Our target is elongation factor Tu from Oceanospirillales, the protein that delivers aminoacyl-tRNA to the ribosome. The chain we use may represent just one domain.

Here is its sequence: MKHPSGYTIEDVIETGKQRRAQFDFDKFQPDFMGLVFLNADRGWPITSGVRPAHQVTSDILTSGEQMFFENDILMPGESARAYIKLLAPEYYPKSLSVGKEINMNSGGRVIGKVTILELYNEILLVGS

And here is our starting minibinder, 63 residues long: SVIVEIFNLANKYVTDDPETQGKVVGALASFKETGDKEKFFKQMSEVMTKKDQIKLAKLLNEL

Computed backbone of the complex, before any changes:
Amino acid sequence: MKHPSGYTIEDVIETGKQRRAQFDFDKFQPDFMGLVFLNADRGWPITSGVRPAHQVTSDILTSGEQMFFENDILMPGESARAYIKLLAPEYYPKSLSVGKEINMNSGGRVIGKVTILELYNEILLVGS
Amino acid sequence: SVIVEIFNLANKYVTDDPETQGKVVGALASFKETGDKEKFFKQMSEVMTKKDQIKLAKLLNEL
């Protein structure tokens, strides 16, 4: 698997290792934990620190940072758990629930999906 | 709301390219923090189509 800029898969894995080792839950303060699936047709893996757009509702597309804690990278066609922090959750109150499946997007296309497993930020909870 | 429409429009330009992703997410984060419409418009104009730049300008004027 070749990166467009000439970086190798080994460089990506090393970046993922460093970001996972430096992860601090209390500093990050995630909004939720999700199961992240990367579509099999993607040409490149994702790592901790990636900030794809999340389709939290049909009307709301917002970036969120994903921090994987069980793997250094997420390969196309695979799933892994991540802590996720949305950029501006206060603009989208009552938009999520445990079990909800949302698309993640890049460049205006769906690149995968995120299933909400645990919800920490109560402002986001539907029906609270 | 107008702020949600602004965020939706900008988030279309979040891509797999780490540099572009950083520019867009960084611009959104800075705009949320400062409210600086002119800076945000300049930052997003680097990546947006002309059509979307016009739409963004209209939305920012409504804010």

The site on the target has a strand with exposed backbone from Leu61 to Ser63, a hydrophobic patch of Leu87, Ala88 and Tyr91, and loops around Arg51 and Ser106. The binder meets it with its first two helices and their connecting loop.

Every structure I describe, and every rise, fall or lack of change in binding, is computed rather than measured. Each round mutates the binder, starting from the best design so far.

## Round 1: Helix 1 and the loop

Val4Leu with Asn11Phe and Asp16Ser is a large predicted loss for binding. Originally, Asn11 hydrogen-bonds to the target's Leu61 and Ser63 backbone, while Asp16 pairs with target Arg42. Phenylalanine cannot make those hydrogen bonds, and serine has no charge. Either could matter, but the variant has no reliable placement to inspect.

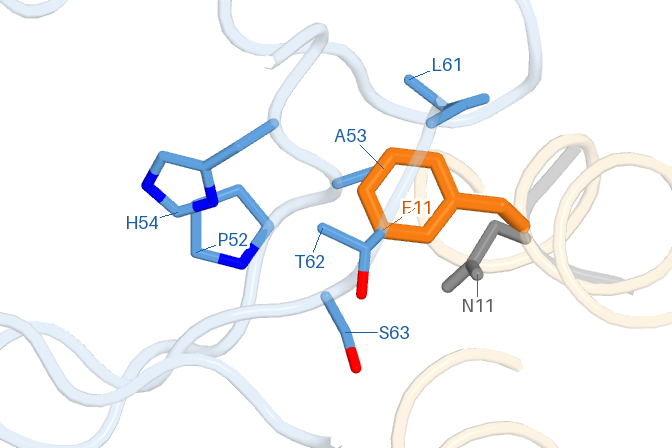
Asn11Phe, overlaid on the earlier pose near target Leu61, Thr62 and Ser63, with the old side chain gray, the new one orange and target residues blue. Throughout, dashed lines are the polar contacts of just the one model drawn; the text follows the consensus of the predictions, so the two can differ.

## Round 2: Tryptophans in the loop

Incorporating Asp16Trp and Gln21Trp is predicted to reduce affinity sharply. Asp16 normally hydrogen-bonds to target Ser106, and Gln21 to the backbone of target Arg51. With tryptophans there, no convincing complex emerges, perhaps because bulky rings fit poorly among these polar contacts.

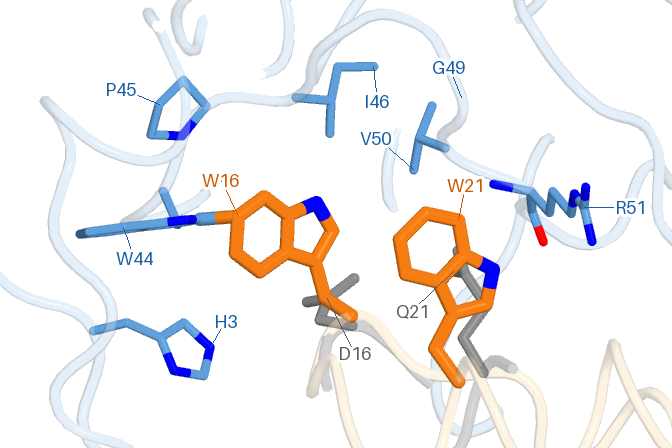
Asp16Trp and Gln21Trp, with target Trp44, Val50 and Arg51.

## Round 3: The face of helix 2

With Val25Ser, Leu28Ala and Ala29Asn, affinity is expected to fall steeply. Val25 rests against target Arg51 and Leu28 against target Leu87, which Ala29 only grazes. The variant's position is uncertain, but stripping hydrophobic surface from this helix is a plausible cause.

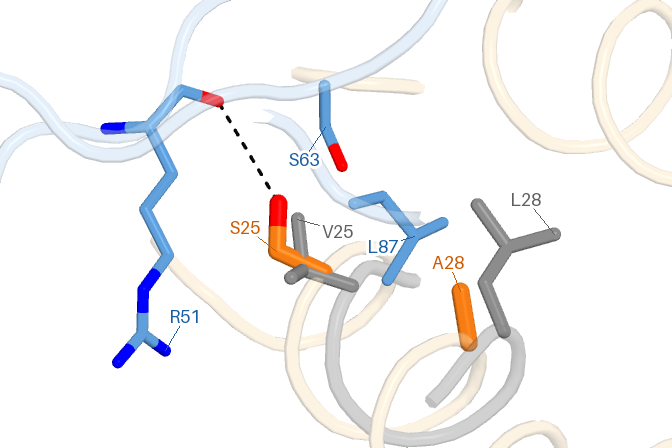
Val25Ser and Leu28Ala, with target Arg51, Ser63 and Leu87.

## Round 4: A shorter amide

Gln21Asn is predicted to be roughly binding-neutral. Asparagine keeps the hydrogen bond to the target's Arg51 backbone and trades packing against that residue for a side-chain hydrogen bond. Binder Val14 also gains contact with target Ala53. The exchange seems even, so we keep the starting design.

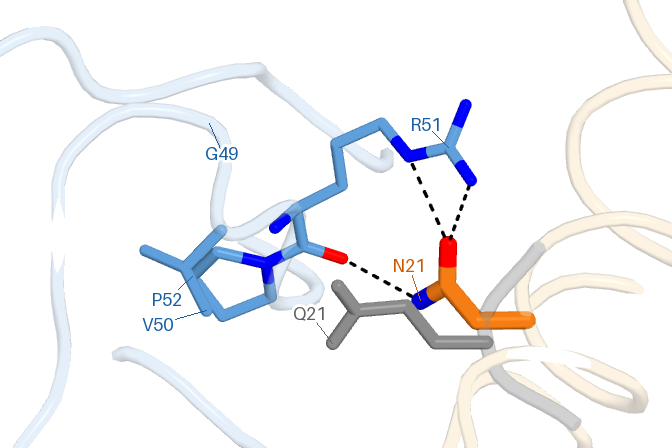
Gln21Asn beside the target loop from Gly49 to Pro52.

## Round 5: A ring at position 21

Incorporating Gln21Phe should, by the prediction, greatly reduce affinity. Both amides we have seen here hydrogen-bond to the backbone of target Arg51. Phenylalanine cannot, and it is bulkier, either of which may explain why it yields no dependable pose.

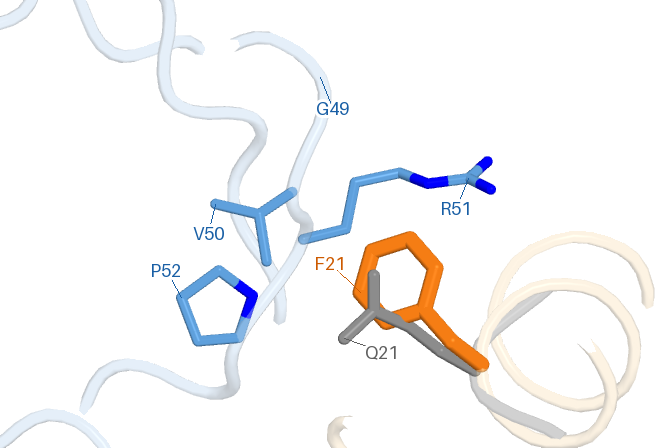
Gln21Phe, overlaid on the earlier pose beside target Val50, Arg51 and Pro52.

## Round 6: Both helices

With Asn11Leu, Lys12Ser and Ala29Met, predicted affinity drops a long way, and the binding geometry is unresolved. Lys12 meets target Gly108 through its backbone, which serine also has, and Ala29 is peripheral. I therefore suspect leucine, which lacks the amide Asn11 offers the target strand, though this round cannot isolate it.

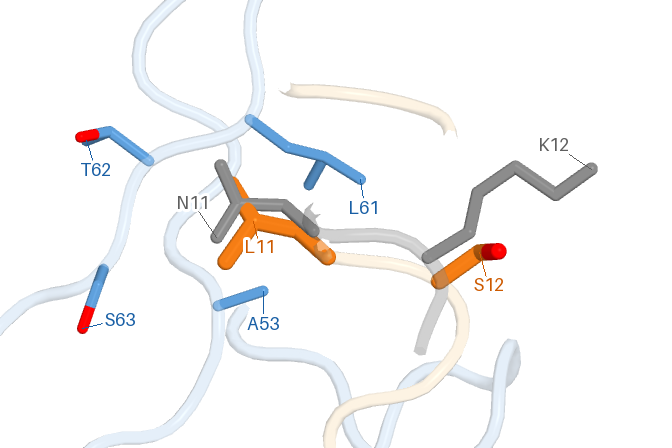
Asn11Leu and Lys12Ser, with target Ala53 and Leu61 to Ser63.

## Round 7: One extra carbon

Val25Ile is a computed loss for binding. Valine lies against target Arg51, while the isoleucine variant cannot be placed with confidence. Since the chemistry is so similar, I infer that space is tight.

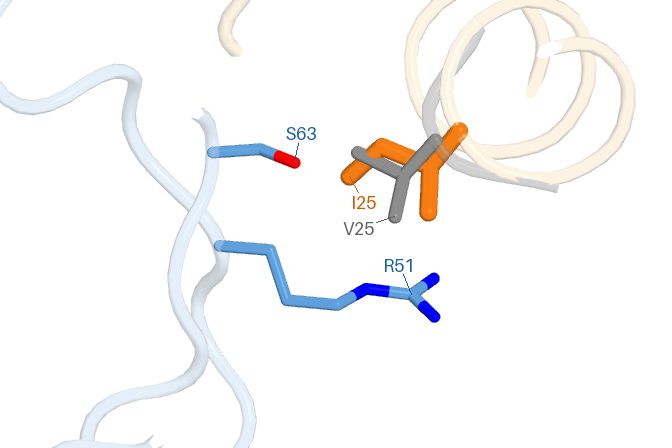
Val25Ile, with target Arg51 and Ser63.

## Round 8: Changing charges

Incorporating Asn11Asp and Lys32Ile is expected to reduce affinity. Aspartate lacks asparagine's hydrogen-bond donor for the target strand. Isoleucine can reproduce neither the salt bridge from Lys32 to target Glu90 nor its hydrogen bond to the target's Leu87 backbone. Without a trustworthy pose, both remain suspects.

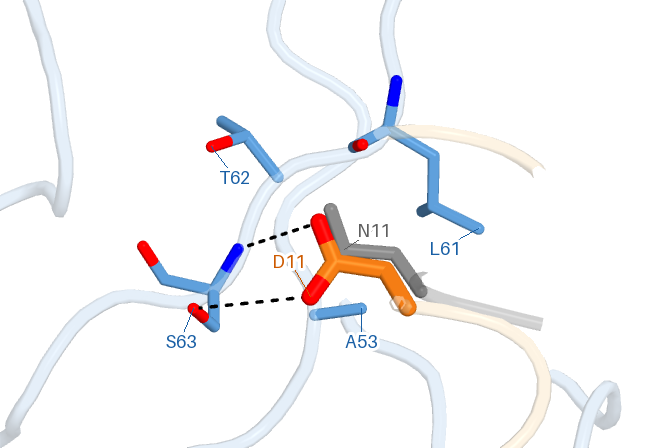
Asn11Asp, with target Leu61, Thr62 and Ser63.

## Round 9: Around the hydrophobic patch

With Phe7Trp and Lys32Ile, modelled affinity decreases. Phe7 sits on target Leu87, Ala88 and Tyr91, where tryptophan might be crowded. But the new arrangement is unclear, and removing the lysine could account for the result by itself.

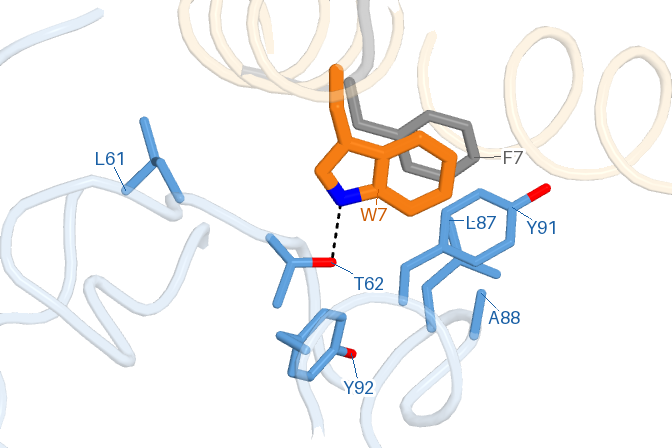
Phe7Trp, with target Leu87, Ala88, Tyr91 and Tyr92.

## Round 10: Positions 11 and 12

Asn11Gln with Lys12Leu is about binding-neutral in the prediction. Glutamine gives up the hydrogen bond to target Leu61, but keeps the one to the Ser63 backbone and lies along that strand. Leu12 only brushes target Gly108, without the earlier backbone bond. Retaining an amide at position 11 may be enough. Neither mutation is carried forward.

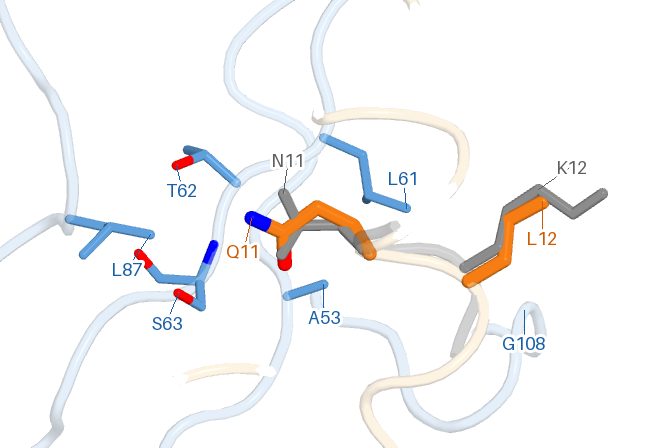
Asn11Gln and Lys12Leu, with target Leu61 to Ser63 and Gly108.

## Round 11: A flexible side chain

Incorporating Phe7Met is predicted to leave affinity much the same. Methionine keeps contact with target Tyr91 and exchanges target Leu87 and Ala88 for Tyr92, while binder Val25 picks up target Ser63. Apparently hydrophobic contact here needs no ring. Phe7 stays.

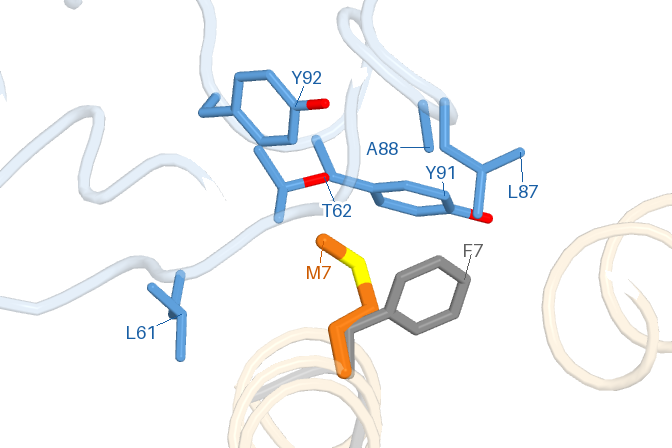
Phe7Met, with target Leu87, Ala88, Tyr91 and Tyr92.

## Round 12: New charges and a shorter amide

With Val4Lys, Thr20Glu and Gln21Asn, affinity is expected to decrease. Val4 skims target Tyr91, Thr20 has no steady partner, and the variant docks ambiguously, so contacts explain little. Since Gln21Asn alone is neutral, the new charges are likelier causes.

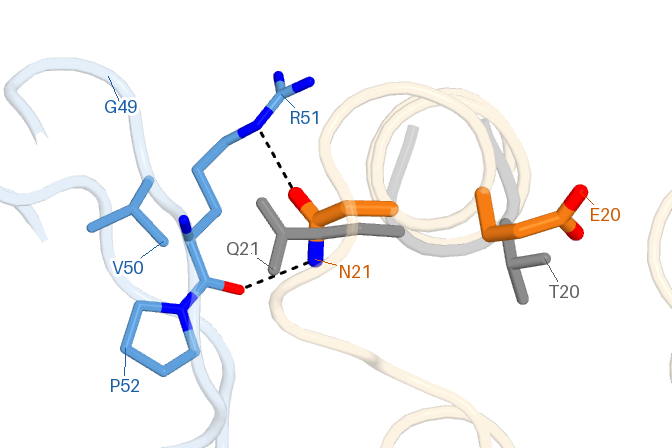
Gln21Asn and Thr20Glu, with target Gly49 to Pro52.

## Round 13: A pair of aspartates

Thr15Asp with Gly26Asp is a predicted gain for binding. Binder position 15 only grazes target Ser106 and Gly107, before and after. Position 26 goes from having no steady partner to a salt bridge with target Arg51. That charge pairing is an attractive explanation, although neither mutation is tested alone. We carry both forward in the best design so far.

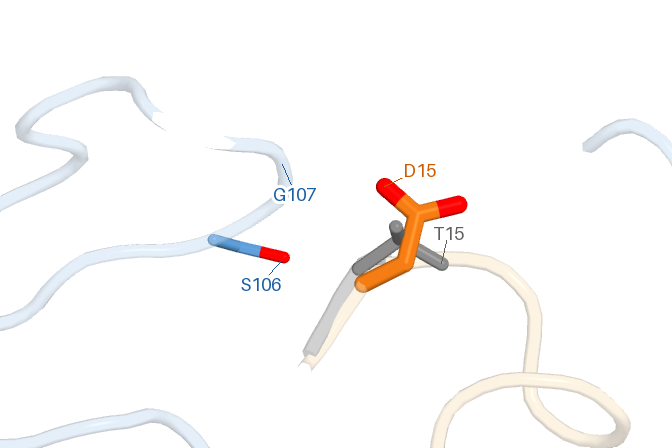
Thr15Asp, with target Ser106 and Gly107.

## Round 14: The loop and position 25

Incorporating Asp15Asn, Asp16Asn and Val25Ile is predicted to reduce affinity severely, and no clear pose remains. Neutralizing Asp16 would remove its salt bridge to target Arg42, and Val25Ile is already unfavorable alone in round 7. These costs may add up.

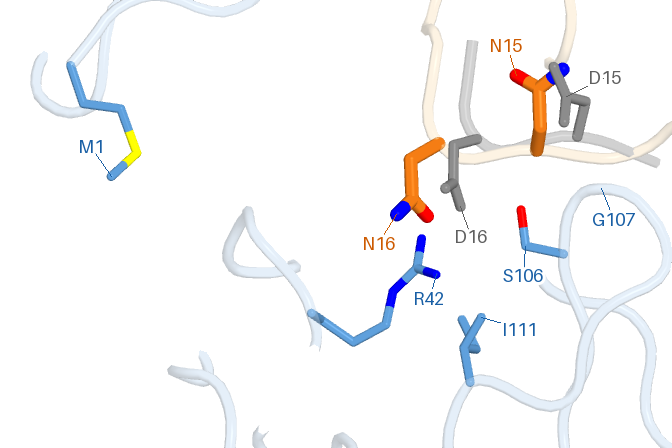
Asp15Asn and Asp16Asn, with target Arg42, Ser106 and Gly107.

## Round 15: The loop's proline

With Pro18Gly, affinity is expected to increase. Proline has no steady contact, and glycine merely brushes target Trp44 and Val50, but the interface shifts. Binder Val4 settles against target Tyr91 and Tyr92, and Val14 against target Ala53. Meanwhile, Asp16 loses its side-chain bonds to target Arg42 and Ser106, and Gln21 its hydrogen bond to target Arg51. A more flexible loop may let the binder seat better overall. We keep Gly18.

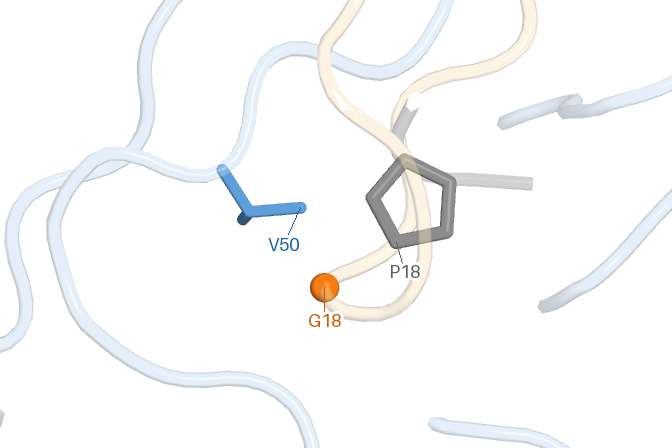
Pro18Gly near target Val50, with the old binder overlaid on the new pose.

## Round 16: Alanine at position 11

Asn11Ala is a modelled loss for binding. Alanine still touches target Leu61, but the hydrogen bonds to that strand disappear. Binder Asp16 also loses its bond to the target's Arg51 backbone, and Asp17 its contact with target Ser106. This single mutation supports our inference that the amide matters.

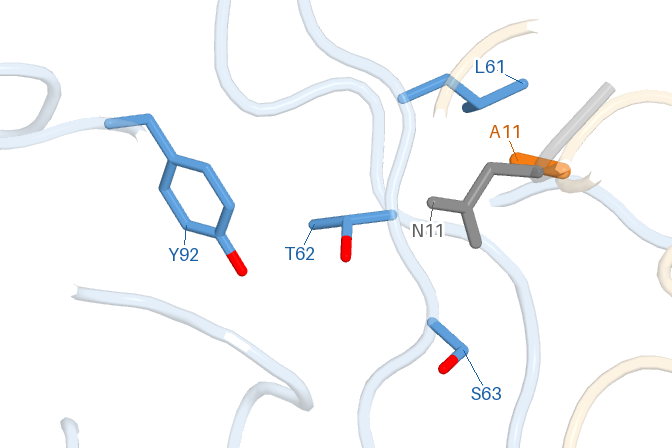
Asn11Ala, with target Leu61 to Ser63 and Tyr92.

## Round 17: Methionine in helix 2

Incorporating Leu28Met is predicted to reduce affinity. Both side chains lean on target Leu87, so the contacts do not explain the difference. Leucine's branched shape may simply fit better.

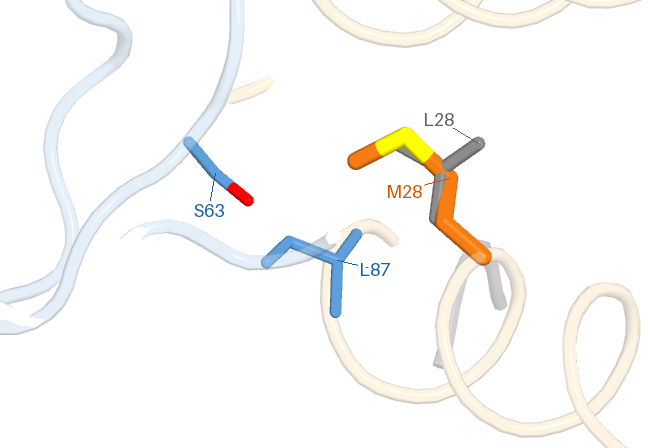
Leu28Met, with target Ser63 and Leu87.

## Round 18: Alanine at position 32

With Lys32Ala, computed affinity falls sharply, and the binder has no reliable placement. Lysine lies across target Ala88 while its charged tip engages target Glu90 and the Leu87 backbone. Alanine has neither the reach nor the charge, which suggests that lysine is an anchor, consistent with both rounds containing Lys32Ile.

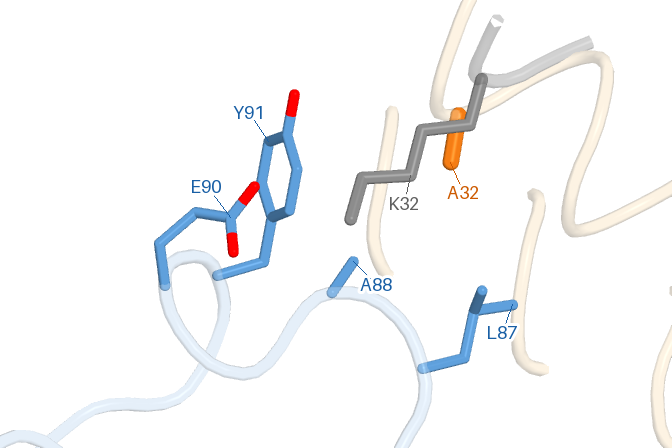
Lys32Ala, with target Leu87, Ala88, Glu90 and Tyr91.

## Round 19: Isoleucines and a glycine

Val4Ile with Asn8Gly and Glu19Ile is a predicted gain for binding. Ile4 retains contact with target Tyr91 but not Tyr92, and Gly8 gives up hydrogen bonds to the target's Asp59 and Leu61 backbone. Where Glu19 touched target Trp44, Ile19 nestles against target Tyr7, Val12 and Thr15.

Its neighbors change partners too: binder Asp17 leaves target Arg42 and Ser106 for Tyr7, and the Gly18 backbone hydrogen-bonds to target Arg19. The new hydrophobic contact may drive the gain, but we cannot separate the mutations. All three are kept.

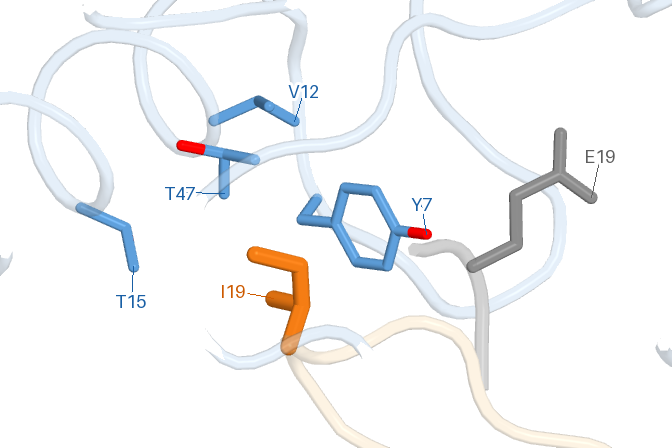
Glu19Ile near target Tyr7, Val12 and Thr15, with the old binder overlaid on the new pose.

## What this target wants

Our best design overall carries Val4Ile, Asn8Gly, Thr15Asp, Pro18Gly, Glu19Ile and Gly26Asp. Its interface is modelled with confidence, and it is predicted to bind far better than the start.

Here is its sequence: SVIIEIFGLANKYVDDDGITQGKVVDALASFKETGDKEKFFKQMSEVMTKKDQIKLAKLLNEL

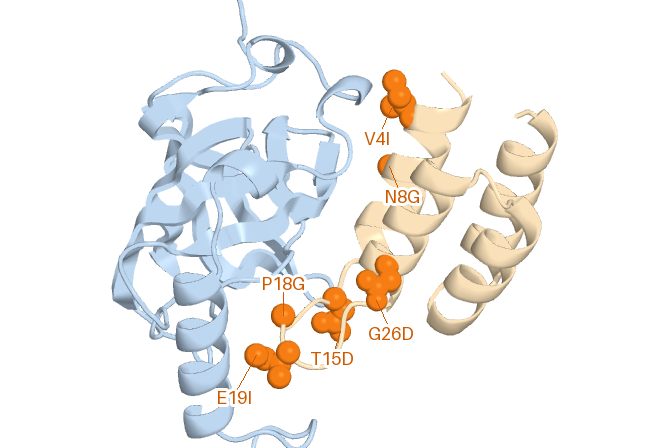
The final complex, with the target pale blue, the binder pale orange and side chains that differ from the start as orange spheres.

On helix 1, the predictions favor hydrophobic residues at positions 3, 4 and 7 against target Tyr91, with phenylalanine or methionine at 7. They also favor an amide at 11 to hydrogen-bond to the target strand.

On helix 2, they favor valine at 25 and aspartate at 26 beside target Arg51, leucine at 28 on target Leu87, and lysine at 32 reaching target Glu90.

In the binder's loop, the favored arrangement has Val14 against target Pro52 and Ala53, aspartates at 15 and 16 engaging target Ser106 and Arg51, glycine at 18, and isoleucine at 19 against target Tyr7 and Val12. Remember that the changes at 4, 8, 15, 19 and 26 earn their places only in combination.

The predictions argue against aromatic rings at binder position 21, removing the amide at 11 or the lysine at 32, and probably neutralizing Asp16. At 25 and 28, they disfavor even the conservative swaps to isoleucine and methionine.